# Fitting a minibinder to an FAD-binding domain

The starting design is an 80-residue minibinder set against an FAD-binding FR-type domain-containing protein from a Spirochaetales bacterium.

Target: MQGYELIQPRRVLGVQPWGPSAFVMRFERRGLRFRAGTHVDVGLPGGLTRPYSLFSGEQDEIAEILVRLVPGGAVSSRLARLKEGDLVLVKPPRGGFTLRHREQKDRLVLVATGTGIAPFRSFVRTVPELPYLLVHGVRSLDEDFGADFEANQERVLCLSSAEGRQPVATEKFSKHCRIVPGRVTQWLDQAELHIDRDRFYLCGNSAMLREATEILARRGVPLERIHRENSAT

Starting design: MTKQEAKAKIREWFANGHSDPTANAESRRLWLALGDAGEENPEVPVLVSEVLALLFHDPREGPMSKEERDRRIAELLADD

In silico complex, binder last:
């Protein structure tokens, strides 16, 4: 309980680039307790902090965050230069966007844009036995942060840069990953949904959250089965 | 490390002109060592957290003048 609420110095274990636009920072867990879906504020010189959703599972030995690299950004550019052995300051986890009803075995329909995928990796690593469908909107393939999710579960990668083009069959080696043109909301409008078994989690930009919620509601999904969060940074 | 030893180390760190745990190798070494000490003495993590919360106070969570921050840190670091 107290360790959950204590800001602590934490040793950086590594910074791994992921394409040109993001990286994963790994740091020692040192008793950090969190619920999948929450975020932590990471402290920088001068008192500035930025929130990042935890990318690691609740039982993972190492804590991870996925960080979008913002050129000239006060926080992201500094984090990108850290090395193993450096120090970060991590505030206690916050937020209410958490995995619900774990015991009910609902299929998780995880809808993300960009780095909004980060809490979903924490979900699936925390309860790997739950079935899920990951629907992830990105601009280009080098932003496929879902590539290290489990290969035996379905995922759809929506490429916004290809919007307006004809649908393409599976282009990846994985039999469980489809790459389609357009936005996640366009895919959701046409998707096969099982409203009695699906539970929807939406994380990303505000336009996606509004549009996806409207689409799901029109398609009969009860609001109690739709959970939303704006992306942390 | 005892709580009093941790206070003394933090006081010396400030006395040497430091204020940012992340700024240089000497500061990083101290604050990582304070973190490590918590595995053996649970009073140290509480002290460390209280000082860090003041050093990294987010003004979006409410105003705090430098004078008030410094006063509260001095109170935390005072001898028992």
């Amino acid at each position: 309980m107290q360790g959950y609420e204590l800001i602590q110095p934490r040793r950086v274990l590594g910074v791994q680039p992921w394409g040109p636009s993001a990286f994963v920072m790994r740091f020692e867990r040192r008793g950090l307790r969190f619920r999948a879906g929450t975020h932590v504020d990471v402290g920088l010189p001068g008192g500035l902090t930025r929130p990042y959703s935890l990318f690691s599972g609740e039982q993972d030995e190492i804590a991870e965050i996925l960080v979008r690299l913002v050129p000239g950004g006060a926080v992201s550019s500094r984090l990108a230069r850290l090395k193993e052995g450096d120090l970060v300051l991590v505030k206690p986890p916050r937020g209410g966007f958490t995995l619900r009803h774990r015991e009910q075995k609902d299929r998780l329909v995880l809808v993300a844009t960009g780095t909004g995928i980060a809490p979903f990796r924490s979900f699936v690593r925390t309860v790997p036995e739950l079935p899920y469908l990951l629907v992830h909107g990105v601009r280009s393939l080098d932003e496929d942060f879902g590539a290290d999710f489990e290969a035996n579960q379905e995922r759809v990668l929506c490429l916004s840069s290809a919007e307006g083009r004809q649908p393409v069959a599976t282009e990846k080696f994985s039999k469980h990953c489809r790459i389609v043109p357009g936005r996640v909301t366009q895919w959701l409008d046409q998707a096969e949904l099982h409203i009695d078994r699906d539970r929807f989690y939406l994380c990303g930009n505000s336009a996606m959250l509004r549009e996806a919620t409207e689409i799901l509601a029109r398609r009969g999904v009860p609001l109690e089965r739709i959970h939303r969060e704006n992306s942390a940074t | 490390m005892t709580k009093q030893e941790a206070k003394a180390k933090i006081r010396e760190w400030f006395a040497n002109g430091h204020s940012d745990p992340t700024a240089n190798a000497e500061s990083r070494r101290l604050w990582l060592a304070l973190g490590d000490a918590g595995e053996e003495n649970p009073e140290v993590p509480v002290l460390v957290s209280e000082v860090l919360a003041l050093l990294f106070h987010d003004p979006r969570e409410g105003p705090m003048s430098k004078e008030e921050r410094d006063r509260r840190i001095a109170e935390l670091l005072a001898d028992d």

Binder helix 2 lies against target R11, R30, D86 and L87, while helix 3 covers target L6 through P9. The loop before helix 2 touches target P45 and L89, and the loop after helix 3 reaches target G43, L44, T49 and K91. Below, residues belong to the binder unless labelled as the target's.

All structures and effects on binding are computed by a structure prediction model, not measured. Each candidate is made from, and compared with, the working design: the best so far.

## Helix 2 and the loop after helix 3

Q: What does R29E/L32F do to the starting design?

A: It is predicted to strengthen binding and becomes the working design. L32 packed on target R11 and L87, and the broader phenylalanine adds target R10. Position 29 makes no steady contact either way, and R28 loses its salt bridge to target D86. The ring, which can lie along arginine's hydrocarbon stem, is the likelier contributor, though the changes are not separated.

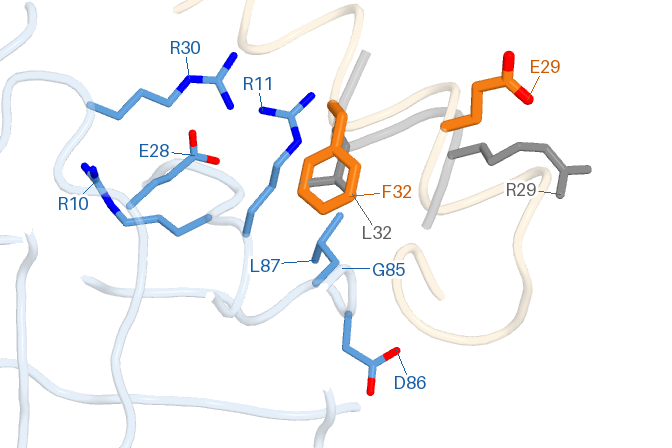
L32F and R29E near target R10, R11 and L87, with old side chains gray, new ones orange and target residues blue. Each close-up shows one of several predicted models, with close polar atoms joined by dashes; some don't hold up in repeat predictions, and the text doesn't count them.

Q: How does W31F/F56L fare?

A: Predicted binding strengthens, and both changes are kept. W31 only grazed target P9 and L87, whereas F31 settles on that proline. L56 retains target L44 and L89, gives up target P45, and adds target I7, G43 and K91, including a backbone hydrogen bond to the lysine. Smaller hydrophobic side chains may let the surfaces fit more closely.

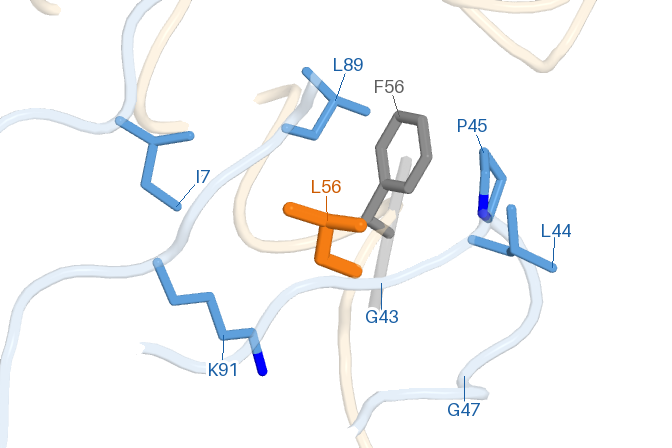
F56L among target I7, G43, L44, L89 and K91.

## Helix 3 and the loops

Q: What follows from V48W/L55Y?

A: The pair is predicted to weaken binding sharply and is dropped. V48 lightly touched target P9, and L55 made a backbone hydrogen bond with target G46. The candidate has no reliable placement on the target, so crowding by the large rings is only a guess.

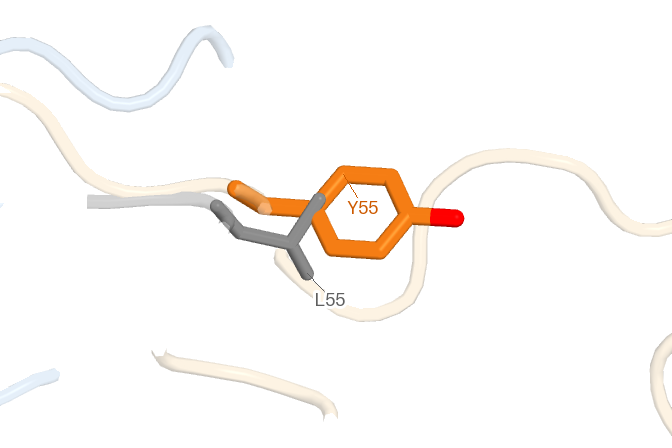
L55Y, with no target residue close enough to be drawn.

Q: What about F31L/S49V/D58P?

A: Binding is predicted to weaken greatly, so the working design stays. Previously F31 rested on target P9, S49 hydrogen-bonded to the backbone of target I7, and D58 to target T49. Valine and proline lack polar side chains, and proline restricts the loop, but without a trustworthy pose the cause is unclear.

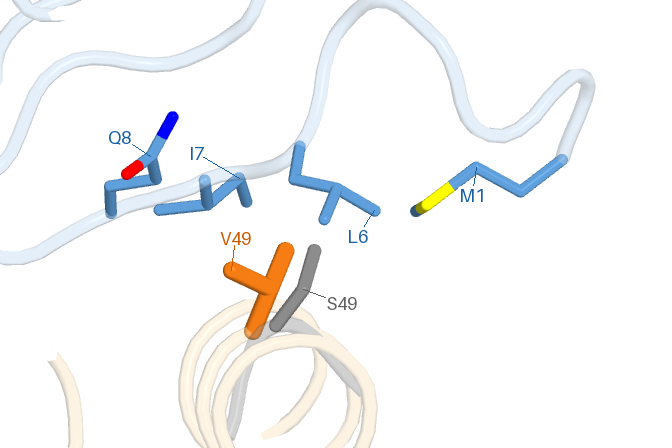
S49V near target L6, I7 and Q8, with the candidate laid onto the earlier design's pose.

Q: Where does T22S/G35A/H57T lead?

A: These changes are predicted to strengthen binding and are carried forward. S22 trades threonine's contacts with target R78 and L89 for target P45, keeping target L87. Alanine's methyl reaches target P9, which G35 hardly touched. Where H57 made only glancing contact, T57 packs on target G47 and L48 and bonds backbone to backbone with that glycine. Compact residues seem to suit these spots.

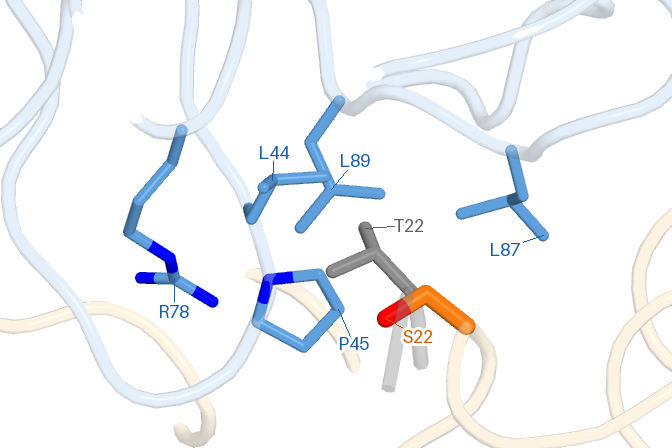
T22S near target P45, R78, L87 and L89.

Q: What is the effect of S22F/R28Q/V46E?

A: A large weakening of binding is predicted, and the candidate is set aside. F22 adds target L44 and L89, but P21 leaves target P45 and L87, and L55 loses its bond to target G46. Q28 gives up target D86 while bonding to the backbone of target L87. E46, like valine, touches target L6. The new ring may displace its neighbours.

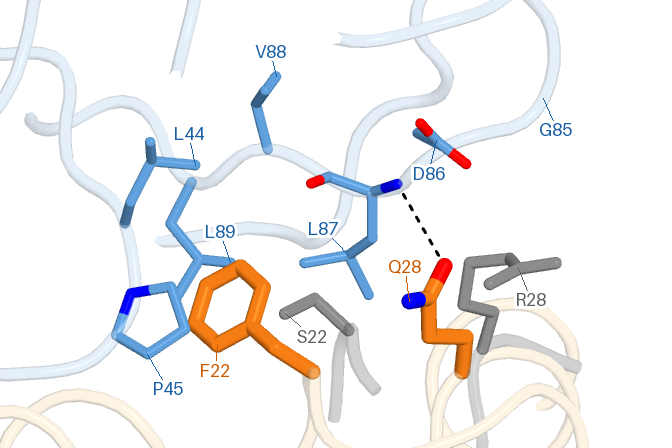
S22F and R28Q near target L44, P45, D86, L87 and L89.

Q: How does P45A/L56Y/T57H compare?

A: It is predicted to weaken binding severely and is not kept. Position 45 merely brushes target L6 either way. L56, by now on target T49 and L89, becomes a tyrosine that swaps the former for target G43, L44 and P45. H57 loses threonine's hold on target G47 and L48, and the L55 backbone bond disappears, suggesting that bulk unseats this loop.

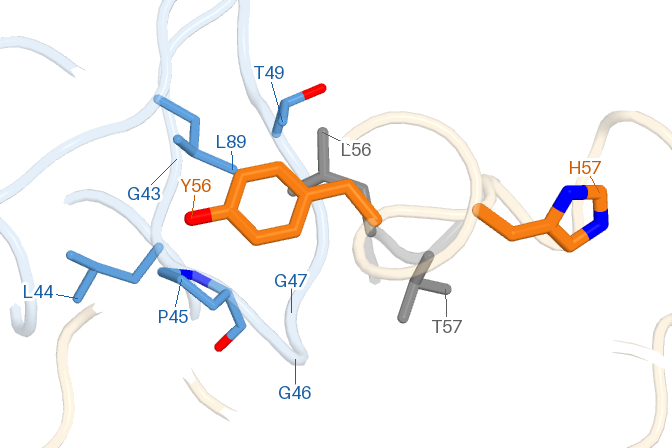
L56Y and T57H beside target G43 through G47, T49 and L89.

Q: What happens with D36E/P45A/V48L?

A: Predicted binding strengthens, giving a new working design. The longer L48 packs on target P9, which valine scarcely reached. E36 abandons aspartate's salt bridge with target R30, but E39 takes it over. A45 still only brushes target L6. Better hydrophobic cover of the proline is a plausible reason.

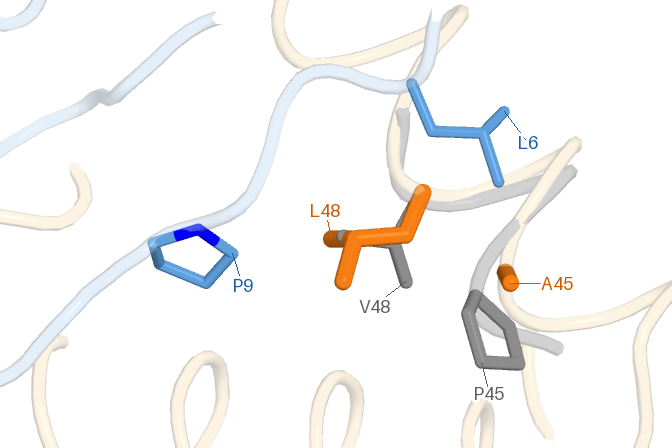
P45A and V48L near target L6 and P9.

Q: What does F31L/L48F/L56F bring?

A: Binding is predicted to weaken markedly, and the candidate is discarded. L31 firms up a faint contact with target L87, and F48 still meets target P9. F56 exchanges target T49 for target P45 and G46. Meanwhile P21 and S22 leave target L87, so the rings may be shifting the whole binder.

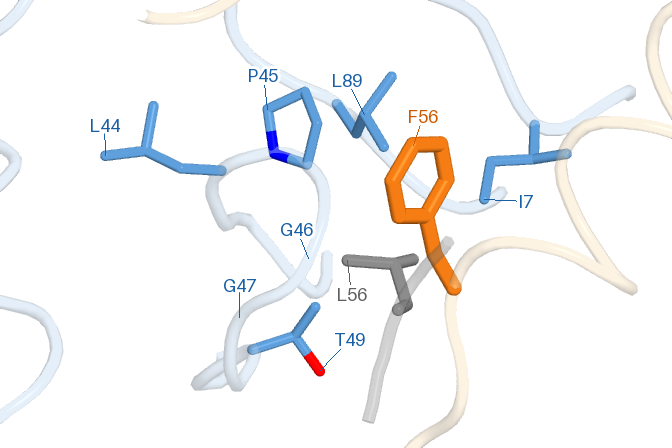
L56F near target P45, G46, T49 and L89.

## Helix 2 and the surrounding contacts

Q: How does F32E/T57V/P59V turn out?

A: It is predicted to weaken binding, so the working design stands. E32 forms a salt bridge with target R11 but loses the ring's packing on target R10 and R11. V57 lacks the backbone bond to target G47, and V59 loses proline's contact with target L48. The charge pair apparently cannot repay these losses.

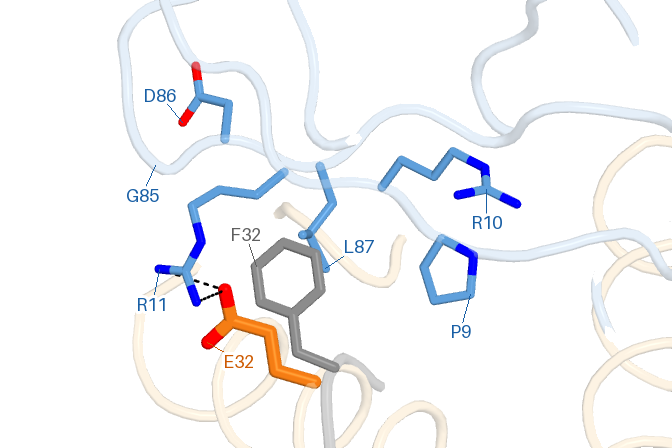
F32E near target R10, R11 and L87.

Q: What comes of S22F/F31I?

A: Predicted binding weakens steeply, and neither change stays. I31 packs on target P9 and L87, which F31 only skims in the working design. F22 adds target G43, L44 and L89, yet P21 again loses target P45 and L87. The repetition suggests that a ring at 22 pushes its neighbour away.

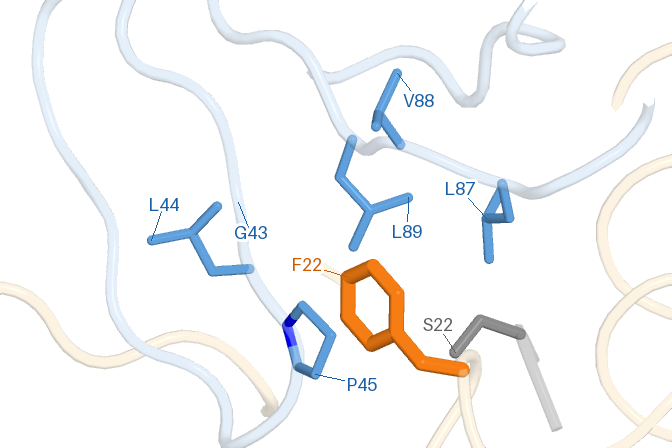
S22F among target G43, L44, P45, L87 and L89.

Q: What does F32H/A35S do?

A: The pair is predicted to weaken binding greatly and is dropped. H32 hydrogen-bonds to target R11 but loses phenylalanine's packing on target R10 and L87. S35 stays on target P9 and adds a hydrogen bond to target R30. Such exposed bonds compete with water and probably cannot replace hydrophobic cover.

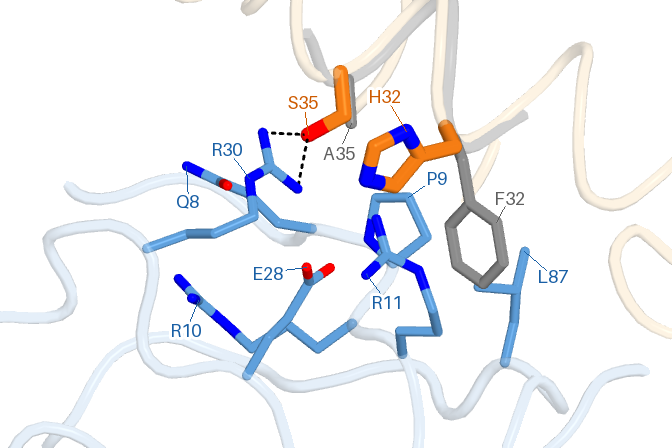
F32H and A35S near target P9, R10, R11, R30 and L87.

Q: How does F31W/S49Q/L56F fare?

A: Much weaker binding is predicted, leaving the working design in place. W31 touches the target as faintly as F31, and Q49 keeps serine's backbone bond to target I7. F56 adds target I7, G43, L44 and P45, but T57 loses its bond and packing with target G47. Again, a ring at 56 may disturb the loop.

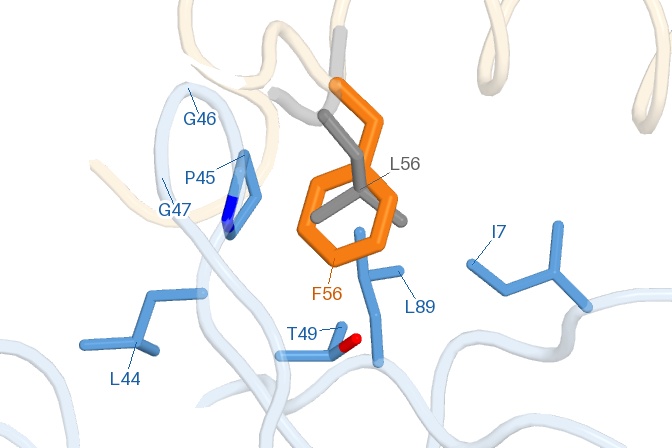
L56F near target I7, L44, P45, G47, T49 and L89.

Q: What about E39Q/A53E/P59D?

A: Binding is predicted to stay about the same, and the changes are not adopted. Q39 packs on target R30 in place of a salt bridge, while E53 forms one with target K91, beyond alanine's reach. D59 leaves target L48, which D58 picks up, and S49 loses target I7. Gains and losses may cancel.

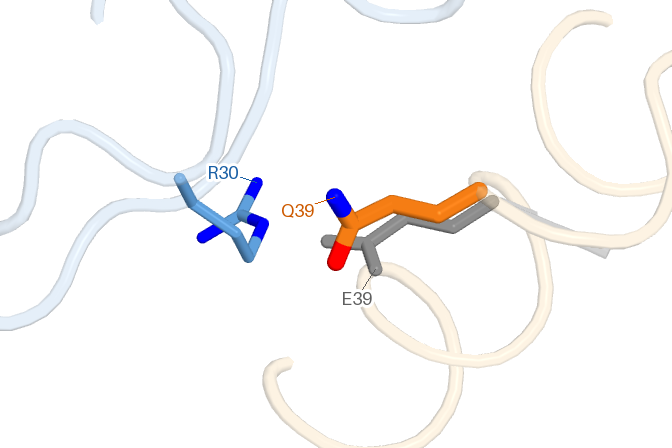
E39Q beside target R30.

Q: Where does D20H/F32I lead?

A: It is predicted to weaken binding and is set aside. H20 packs on target P45, which aspartate hardly touched, but S22 loses that contact. I32 keeps target R11 and L87 while losing target R10. A branched side chain may cover this patch less well than a flat ring.

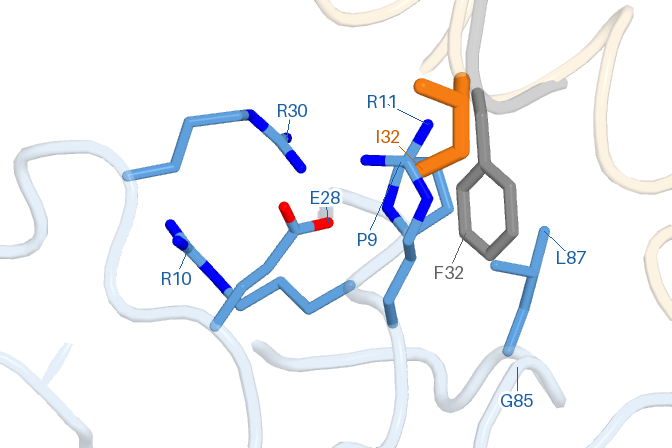
F32I near target R10, R11 and L87.

Q: What is the effect of R28K/F32L/L56F?

A: Predicted binding weakens heavily, so the working design is retained. K28 trades arginine's bond to the backbone of target G85 for a salt bridge with target D86. L32 keeps all of phenylalanine's partners and adds target P9, so its contacts do not explain the decline. F56 holds only target L89, and P21 and S22 slip off target L87.

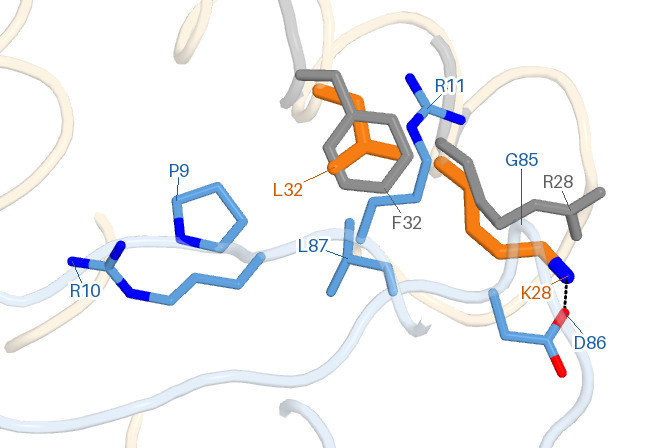
F32L and R28K near target R10, R11, G85, D86 and L87.

## The whole interface

The best design carries T22S/R29E/W31F/L32F/G35A/D36E/P45A/V48L/F56L/H57T. It is predicted to bind far more strongly than the start, with a confidently modelled interface.

Final design: MTKQEAKAKIREWFANGHSDPSANAESRELFFALAEAGEENPEVAVLLSEVLALLLTDPREGPMSKEERDRRIAELLADD

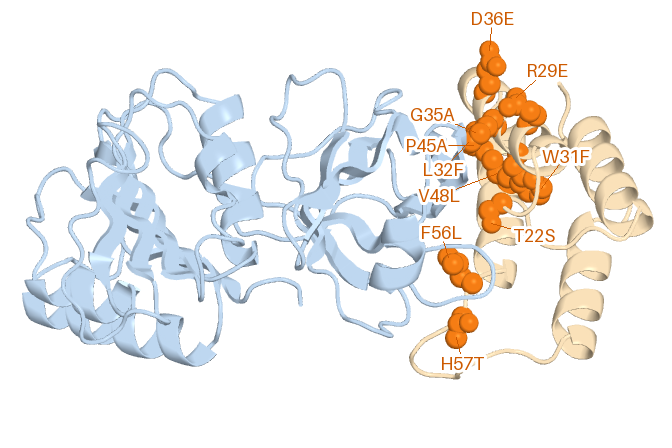
The final complex, with the target pale blue, the binder pale orange and side chains that differ from the start as orange spheres.

Since changes always came in groups, advice on single positions is inferred. Over the target's strands, the predictions favor hydrophobic cover: phenylalanine at 32 across target R10, R11 and L87, with alanine at 35 and leucines at 48 and 52 around target P9. Polar support comes from R28 at the backbone of target G85, S49 at the backbone of target I7, and E39 at target R30, though that salt bridge appears replaceable.

Against the target's loop, they favor modest side chains. P21 and a small residue at 22 sit on target P45 and L87, and leucine at 56 on target T49 and L89. L55 and T57 pair their backbones with target G46 and G47, while P59 rests on target L48.

The predictions argue against aromatic rings at 22, 48 and 56, and against exchanging the packing at 32 for polar bonds. Extra contacts at one position are repeatedly outweighed when neighbouring residues lose their hold.